The target was UPF0102 protein H7X92_10455, from Hyphomicrobiales.

Target sequence: MKAERRKNYKSGVDAEAHAAQTLACNGYTILNRRYKTPAGEIDLVVSRGDELGFVEVKKRRSLEEAAWSITERQQRRIIDAASYWMQNFPDQGAQSITFDAVFVCPGQPPEHVVDAFRLF

Starting nanobody, numbered sequentially along the chain: DVQLVESGGGLVQPGGSLRLSCAASESLTSINIMAWYRQGPGEQRELVAVIFAGNFMLYADSVKGRFTISRDNAKNMVYLLMSNLRPEDTAVYYCNRFGGEPWGQGTQVTVSS

The two are predicted to dock like this:
Amino acid sequence: MKAERRKNYKSGVDAEAHAAQTLACNGYTILNRRYKTPAGEIDLVVSRGDELGFVEVKKRRSLEEAAWSITERQQRRIIDAASYWMQNFPDQGAQSITFDAVFVCPGQPPEHVVDAFRLF
Amino acid sequence: DVQLVESGGGLVQPGGSLRLSCAASESLTSINIMAWYRQGPGEQRELVAVIFAGNFMLYADSVKGRFTISRDNAKNMVYLLMSNLRPEDTAVYYCNRFGGEPWGQGTQVTVSS
Repeated sequence: MKAERRKNYKSGVDAEAHAAQTLACNGYTILNRRYKTPAGEIDLVVSRGDELGFVEVKKRRSLEEAAWSITERQQRRIIDAASYWMQNFPDQGAQSITFDAVFVCPGQPPEHVVDAFRLF
Repeated sequence: DVQLVESGGGLVQPGGSLRLSCAASESLTSINIMAWYRQGPGEQRELVAVIFAGNFMLYADSVKGRFTISRDNAKNMVYLLMSNLRPEDTAVYYCNRFGGEPWGQGTQVTVSS
């Protein structure tokens, strides 16, 4: 009873923890969680090989509430915050930089979307 | 506001190269994100390349592998090295801080045989 309840609570309680776990299972290293900058907080900073990702974690009620929830204002905040991170952690050897999202929906596995938005 | 002066444009044949320069009136070390934009005839101004602090760089798909953005903080300069130029690269090129205003005069690049 307790073990099953704890599993259920764990799976439904912390979207950022689910996102981090999913990324780690897919071979990403979690460099930072909730990294604070003058431009706001970055939910997750991750790397995998030469990839550097700045990840926004989004909760949603269903899969139909998909990727459109990252507004232009949020995109600008994330870009500015990433630049502060890059200033503090220069020369990480990255060959690509992405701005990703992880969508967390109750009862579903988290969905990692690489390049959820692009500057171009 | 930082004053920015673009130079290095000109007439070049397809397949040719140019290096654009952007001179800043203030130290670039205080400007985290610098960018090159371009505006072709009858077109909207579009982002071409971005350079972040720490020498991280991003490019528009149309120029990847052909253009290289760089900055020299000691000289207060931002550069755009353009190679394998195509007629569709013809535009007035501008540099600015990312998302910034106002705009300078730009520098004309014309790719024509």

Every structure and outcome here was predicted by computer and judged at the interface, not measured.

## Candidate 1: G54Y+Y59M

The G54Y+Y59M variant's engagement with the target likely faded relative to the starting design, which remained our reference. Both CDR2 residues had been peripheral: Gly54 grazed the target's Met86, Pro90 and Asp91, and Tyr59 its Phe120. The variant could not be placed reliably, so neither substitution could be singled out.

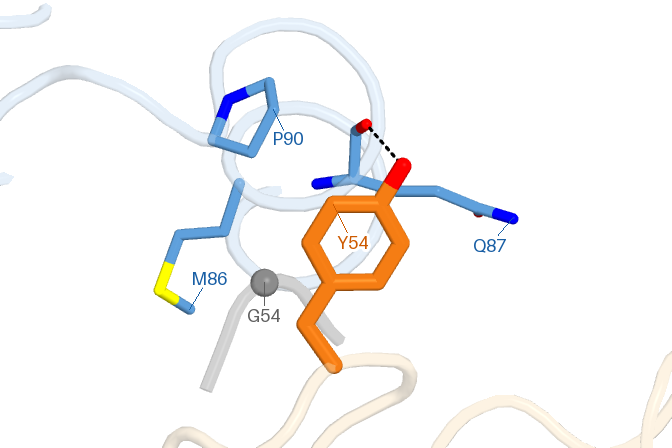
G54Y near target Met86, Gln87 and Pro90, with the old residue gray, the new one orange and the target's residues blue. In every panel, a dashed line is a polar contact in that particular model; only those that persist from model to model count as bonds in the text.

## Candidate 2: N32L+A53F

My guess from the models was that N32L+A53F strengthened binding. In CDR1, Asn32 had only brushed the target's Ser83 and Tyr84, whereas Leu32 lay against its Asp80 and Tyr84. In CDR2, Phe53 kept alanine's contact with target Gln87 and added Ser83. Both new residues also hydrogen-bonded to Ser83 through their backbones.

Larger nonpolar side chains plausibly covered this target helix better, though the credit belonged to the pair. Both were carried forward in the new reference.

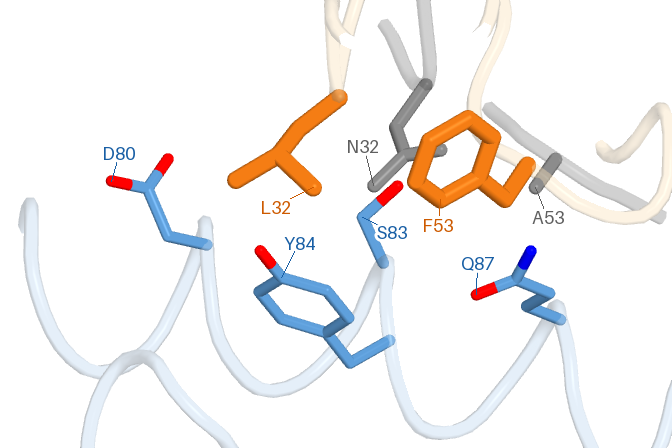
N32L+A53F beside target Asp80, Ser83, Tyr84 and Gln87.

## Candidate 3: F98D+G99D

For F98D+G99D, the computed verdict was a large loss. Phe98 in CDR3 had rested on the target's Arg76, Ile79 and Leu119, with a backbone hydrogen bond to Arg76. Asp98 traded all that for a salt bridge to the arginine, which binder position 99 still hardly reached. Apparently a charge pair could not replace the ring's packing.

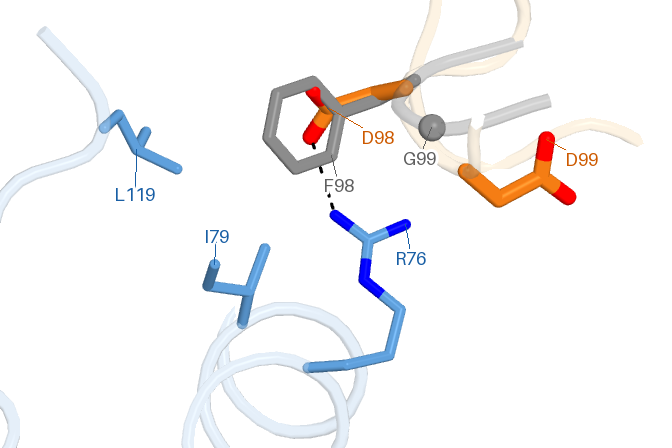
F98D+G99D with target Arg76, Ile79 and Leu119.

## Candidate 4: G54L

With G54L, the binder was predicted to hold the target far less firmly. Glycine had skimmed the target's Met86 and Pro90, while leucine found no stable partner. Binder Leu32 gained packing against target Ser83, but binder Phe53 lost its backbone hydrogen bond there. Perhaps the loop needed glycine's small size or backbone freedom.

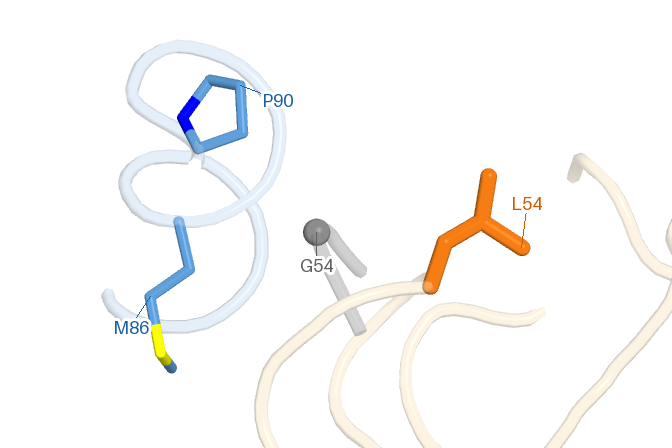
G54L near target Met86 and Pro90.

## Candidate 5: L32V+I33L

Binding was modelled for L32V+I33L, and the pair hurt it badly. In the reference, Leu32 met the target's Asp80 and Tyr84, and Ile33 its Ile79 and Ser83. No trustworthy arrangement emerged for the variant. Since both side chains stayed hydrophobic, I suspected that length and branching mattered in CDR1.

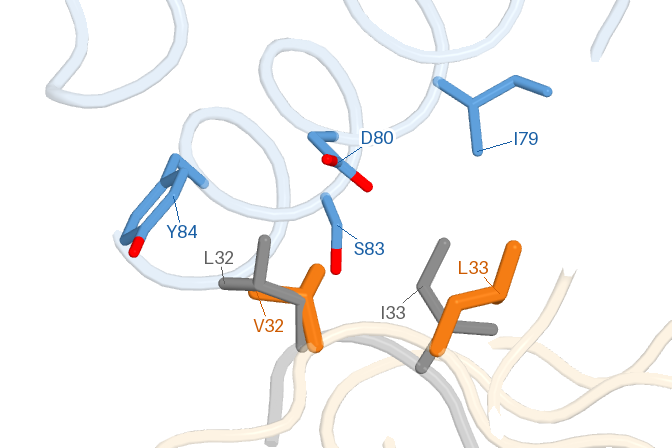
L32V+I33L alongside target Ile79, Asp80, Ser83 and Tyr84.

## Candidate 6: L32W

The L32W variant's engagement likely fell sharply. Leucine had fitted against the target's Asp80 and Tyr84 while its backbone bonded to Ser83. With tryptophan, the binder's position became uncertain. The double ring may have been too bulky for that stretch of helix.

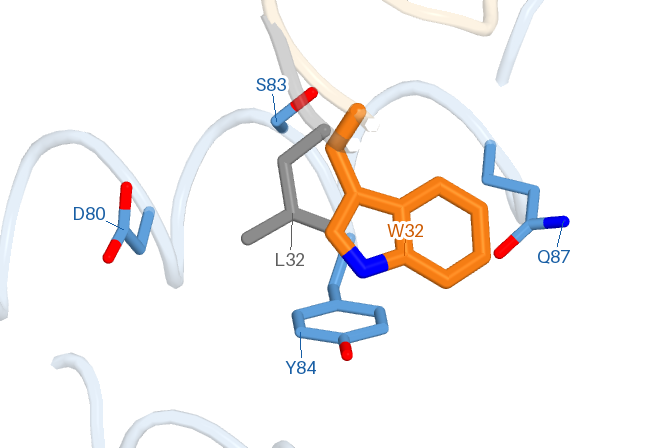
L32W laid onto the reference pose, with target Asp80, Ser83, Tyr84 and Gln87.

## Candidate 7: Y59W

My reading of the prediction was that Y59W left binding about unchanged. Either ring made only glancing contact with target Phe120, suggesting room at this edge. Binder Leu32 and Leu58 picked up packing against target Ser83 and Leu119, respectively, without evident benefit. The reference kept Tyr59.

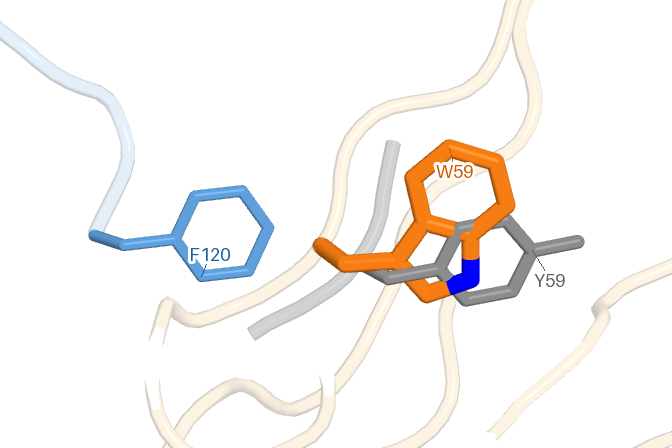
Y59W beside target Phe120.

## Candidate 8: F53V+G54N

The predicted verdict on F53V+G54N was a heavy loss. Phe53 had covered the target's Ser83 and Gln87, with Gly54 just reaching its Met86 and Pro90. The variant gave no dependable complex. A smaller side chain at 53, the loss of glycine at 54, or both could have been responsible.

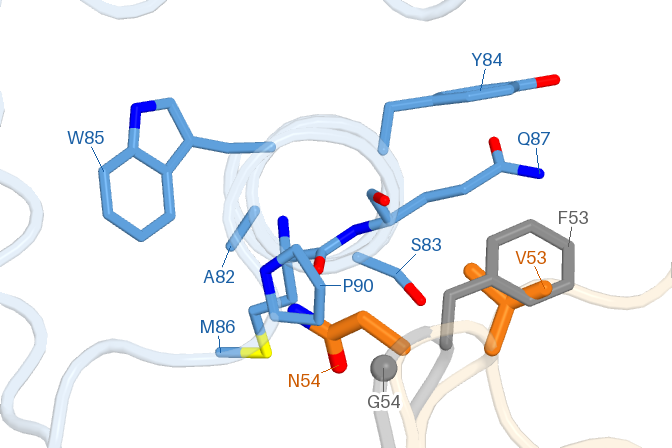
F53V+G54N overlaid on the reference pose, with target residues including Ser83, Met86, Gln87 and Pro90.

## Candidate 9: L32H+F53L

With L32H+F53L, the modelled binder held the target less firmly. His32 hydrogen-bonded to target Ser83 and leaned on it and Tyr84, but lacked leucine's packing against Asp80. Leu53 scarcely reached the target's Ser83 and Gln87, which phenylalanine had covered, and binder Ile33 lost its packing against Ser83. Thinner coverage of the helix seemed a reasonable explanation.

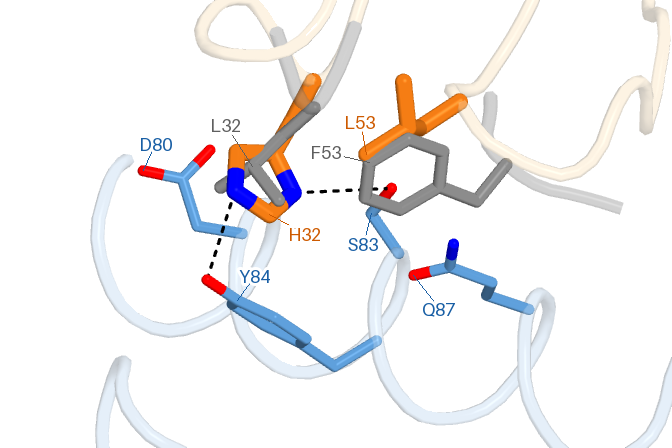
L32H+F53L with target Asp80, Ser83, Tyr84 and Gln87.

## Candidate 10: F53A+G54A

When F53A+G54A was evaluated, it hurt predicted binding. Returning binder position 53 to alanine preserved contact with target Gln87 but gave up the packing and hydrogen bond at Ser83. Ala54 now pressed on the target's Met86 and Gln87, and Leu32 on its Ser83, yet these additions apparently fell short of compensating.

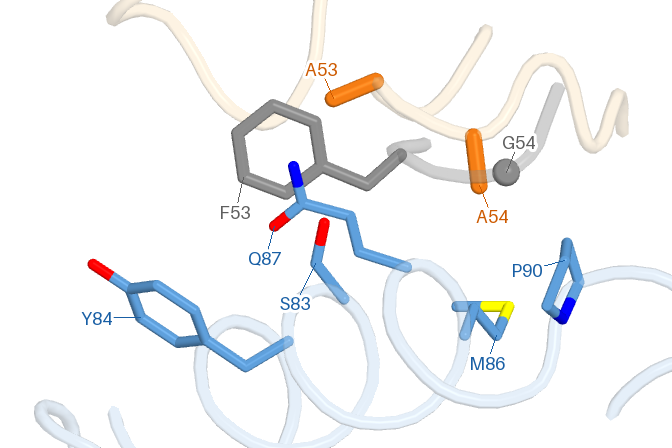
F53A+G54A near target Ser83, Met86, Gln87 and Pro90.

## Candidate 11: L32M+L58R

Engagement likely dropped steeply for L32M+L58R, and its binding geometry was unresolved. Leu58 in CDR2 had nestled against the target's Ile97 and Phe120, a nonpolar patch that would presumably suit a charged arginine poorly. However, replacing binder Leu32 could also have disturbed the fit at target Asp80 and Tyr84.

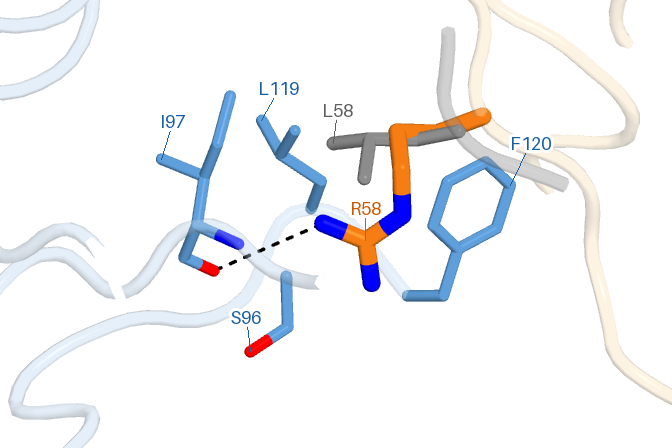
L58R among target Ser96, Ile97, Leu119 and Phe120.

## Candidate 12: F56Y+Y59F

My expectation from the models was that F56Y+Y59F greatly weakened binding. Phe56 in CDR2 had sat against the target's Met86, Ala94 and Ile97, while Tyr59 only grazed its Phe120. Burying a new hydroxyl among nonpolar groups might have been costly, but with two substitutions and no reliable structure, that remained conjecture.

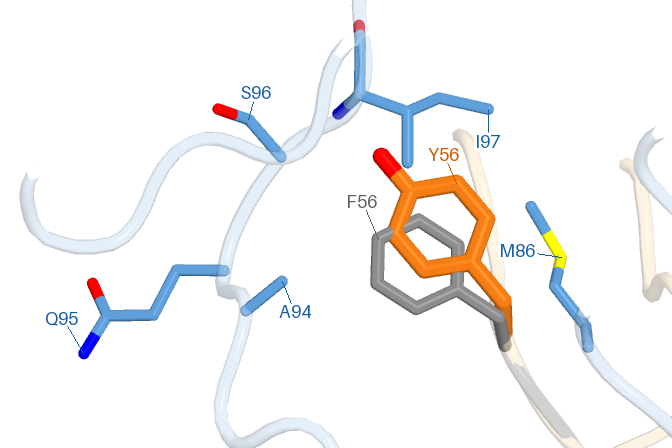
F56Y superimposed on the reference pose, near target Met86, Ala94 and Ile97.

## Candidate 13: V50P+F53H

For V50P+F53H, the calculation returned a large loss. Pro50 in CDR2 still touched target Phe120, as valine had. His53 kept the backbone bond to target Ser83 and the contact with Gln87, losing only the packing against Ser83. So small a change hardly explained the result, although proline may have strained the binder's backbone.

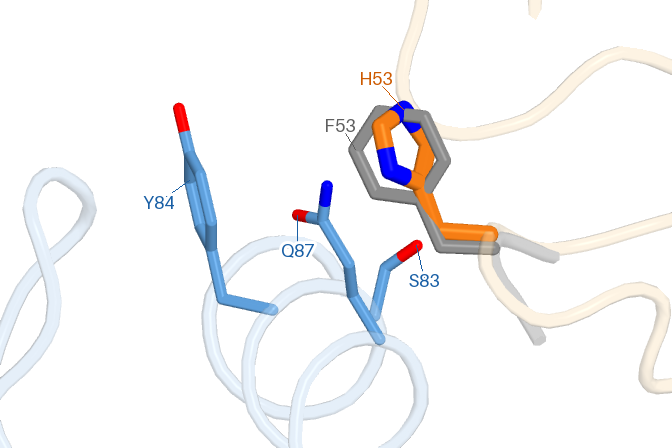
F53H beside target Ser83, Tyr84 and Gln87.

## Candidate 14: G54N+F98Y

With G54N+F98Y, the binder's expected grip was much weaker, and no convincing placement was found. Tyrosine added a hydroxyl to the ring that had met the target's Arg76, Ile79 and Leu119. Asparagine replaced the glycine near its Met86 and Pro90. Because binder position 54 already looked sensitive, I could not simply blame the hydroxyl.

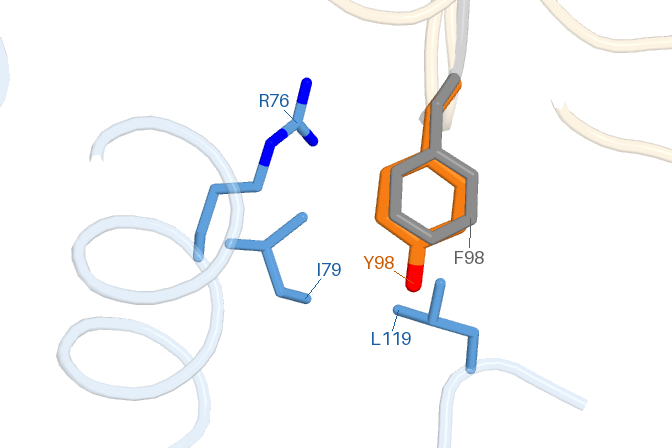
F98Y laid onto the reference pose, with target Arg76, Ile79 and Leu119.

## Candidate 15: F56D

Binding was computed for F56D, which hurt it severely. A short, charged side chain replaced the ring lying against the target's Met86, Ala94 and Ile97. The new contacts could not be established, but this lone substitution suggested that the patch needed a sizeable hydrophobic partner.

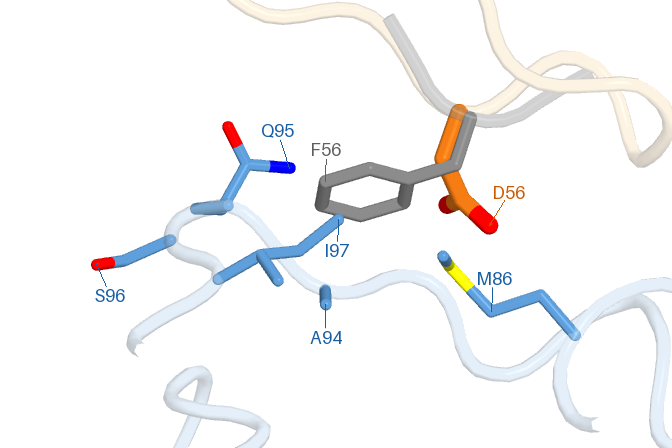
F56D near target Met86, Ala94 and Ile97.

## Candidate 16: G54L+Y59M

The G54L+Y59M variant's engagement likely faded a great deal. Leu54 made fuller contact with target Pro90 than glycine had, while Met59, like tyrosine, only skimmed target Phe120. As with G54L alone, target Ser83 gained packing from binder Leu32 but lost its bond to the Phe53 backbone, again hinting at a disturbed loop.

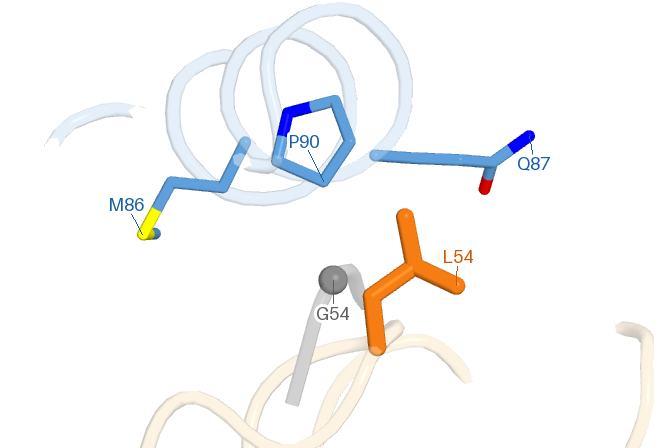
G54L with target Met86, Gln87 and Pro90.

## Candidate 17: L58M

My guess from the prediction was that L58M greatly strengthened binding. Methionine met the same target residues as leucine, Ile97 and Phe120, and the differences appeared nearby. Binder Gly54 gained a backbone-to-backbone hydrogen bond with target Asp91. Binder Phe56 gained the target's Pro90 and Asp91 while leaving Ala94, and binder Phe52 let go of target Leu119.

The flexible, unbranched methionine may have let CDR2 settle against the target's loop. This candidate became the reference.

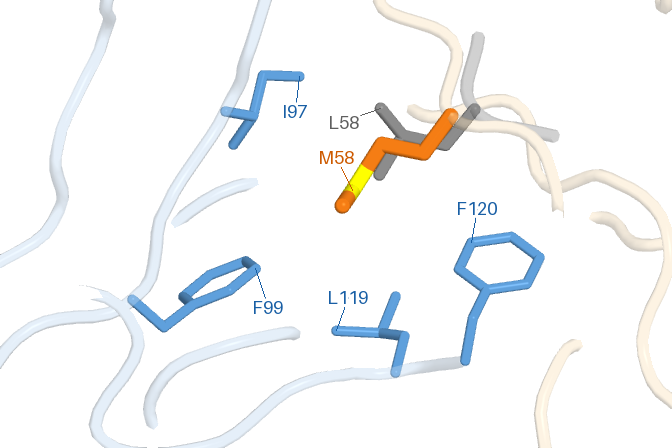
L58M among target Ile97, Phe99, Leu119 and Phe120.

## What the predictions favored

The best design overall was N32L+A53F+L58M, with a confidently modelled interface and far better predicted binding than the start.

Final sequence: DVQLVESGGGLVQPGGSLRLSCAASESLTSILIMAWYRQGPGEQRELVAVIFFGNFMMYADSVKGRFTISRDNAKNMVYLLMSNLRPEDTAVYYCNRFGGEPWGQGTQVTVSS

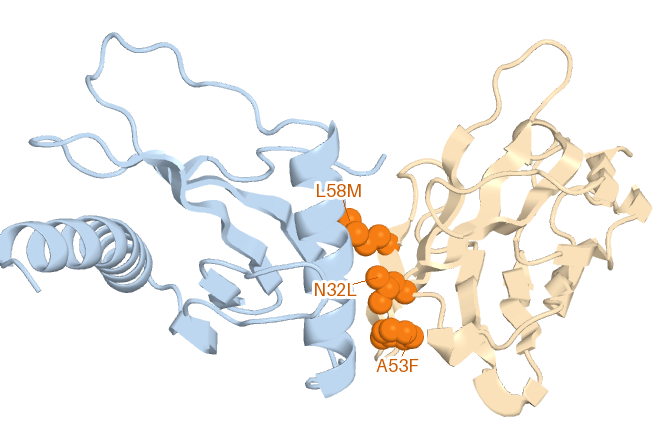
The whole final complex, with the target pale blue, the binder pale orange and the side chains changed by N32L+A53F+L58M as orange spheres.

Along the target helix from Arg76 to Gln87, the predictions favored well-fitted nonpolar side chains: the binder's Leu32 and Ile33, and phenylalanines at 52, 53 and 98. Even the target's polar Ser83 and Arg76 were served by packing and backbone hydrogen bonds.

Across the neighboring hydrophobic surface, they favored Phe56 against the target's Leu52, Met86, Pro90 and Ile97, and a flexible Met58 against its Ile97 and Phe120. The binder's Leu47, Val50 and Ala60 completed the cover of Phe120, though none was tested alone. Binder position 59 tolerated another aromatic ring, while position 54 did best as glycine, its backbone bonded to target Asp91.

The predictions argued against replacing that glycine, placing tryptophan at 32 or putting a negative charge at 56. Less directly, from paired substitutions, they also discouraged charges at 58 or 98, proline at 50 and smaller side chains at 53. Above all, they favored hydrophobic side chains of matching shape, on loops still able to make their backbone hydrogen bonds.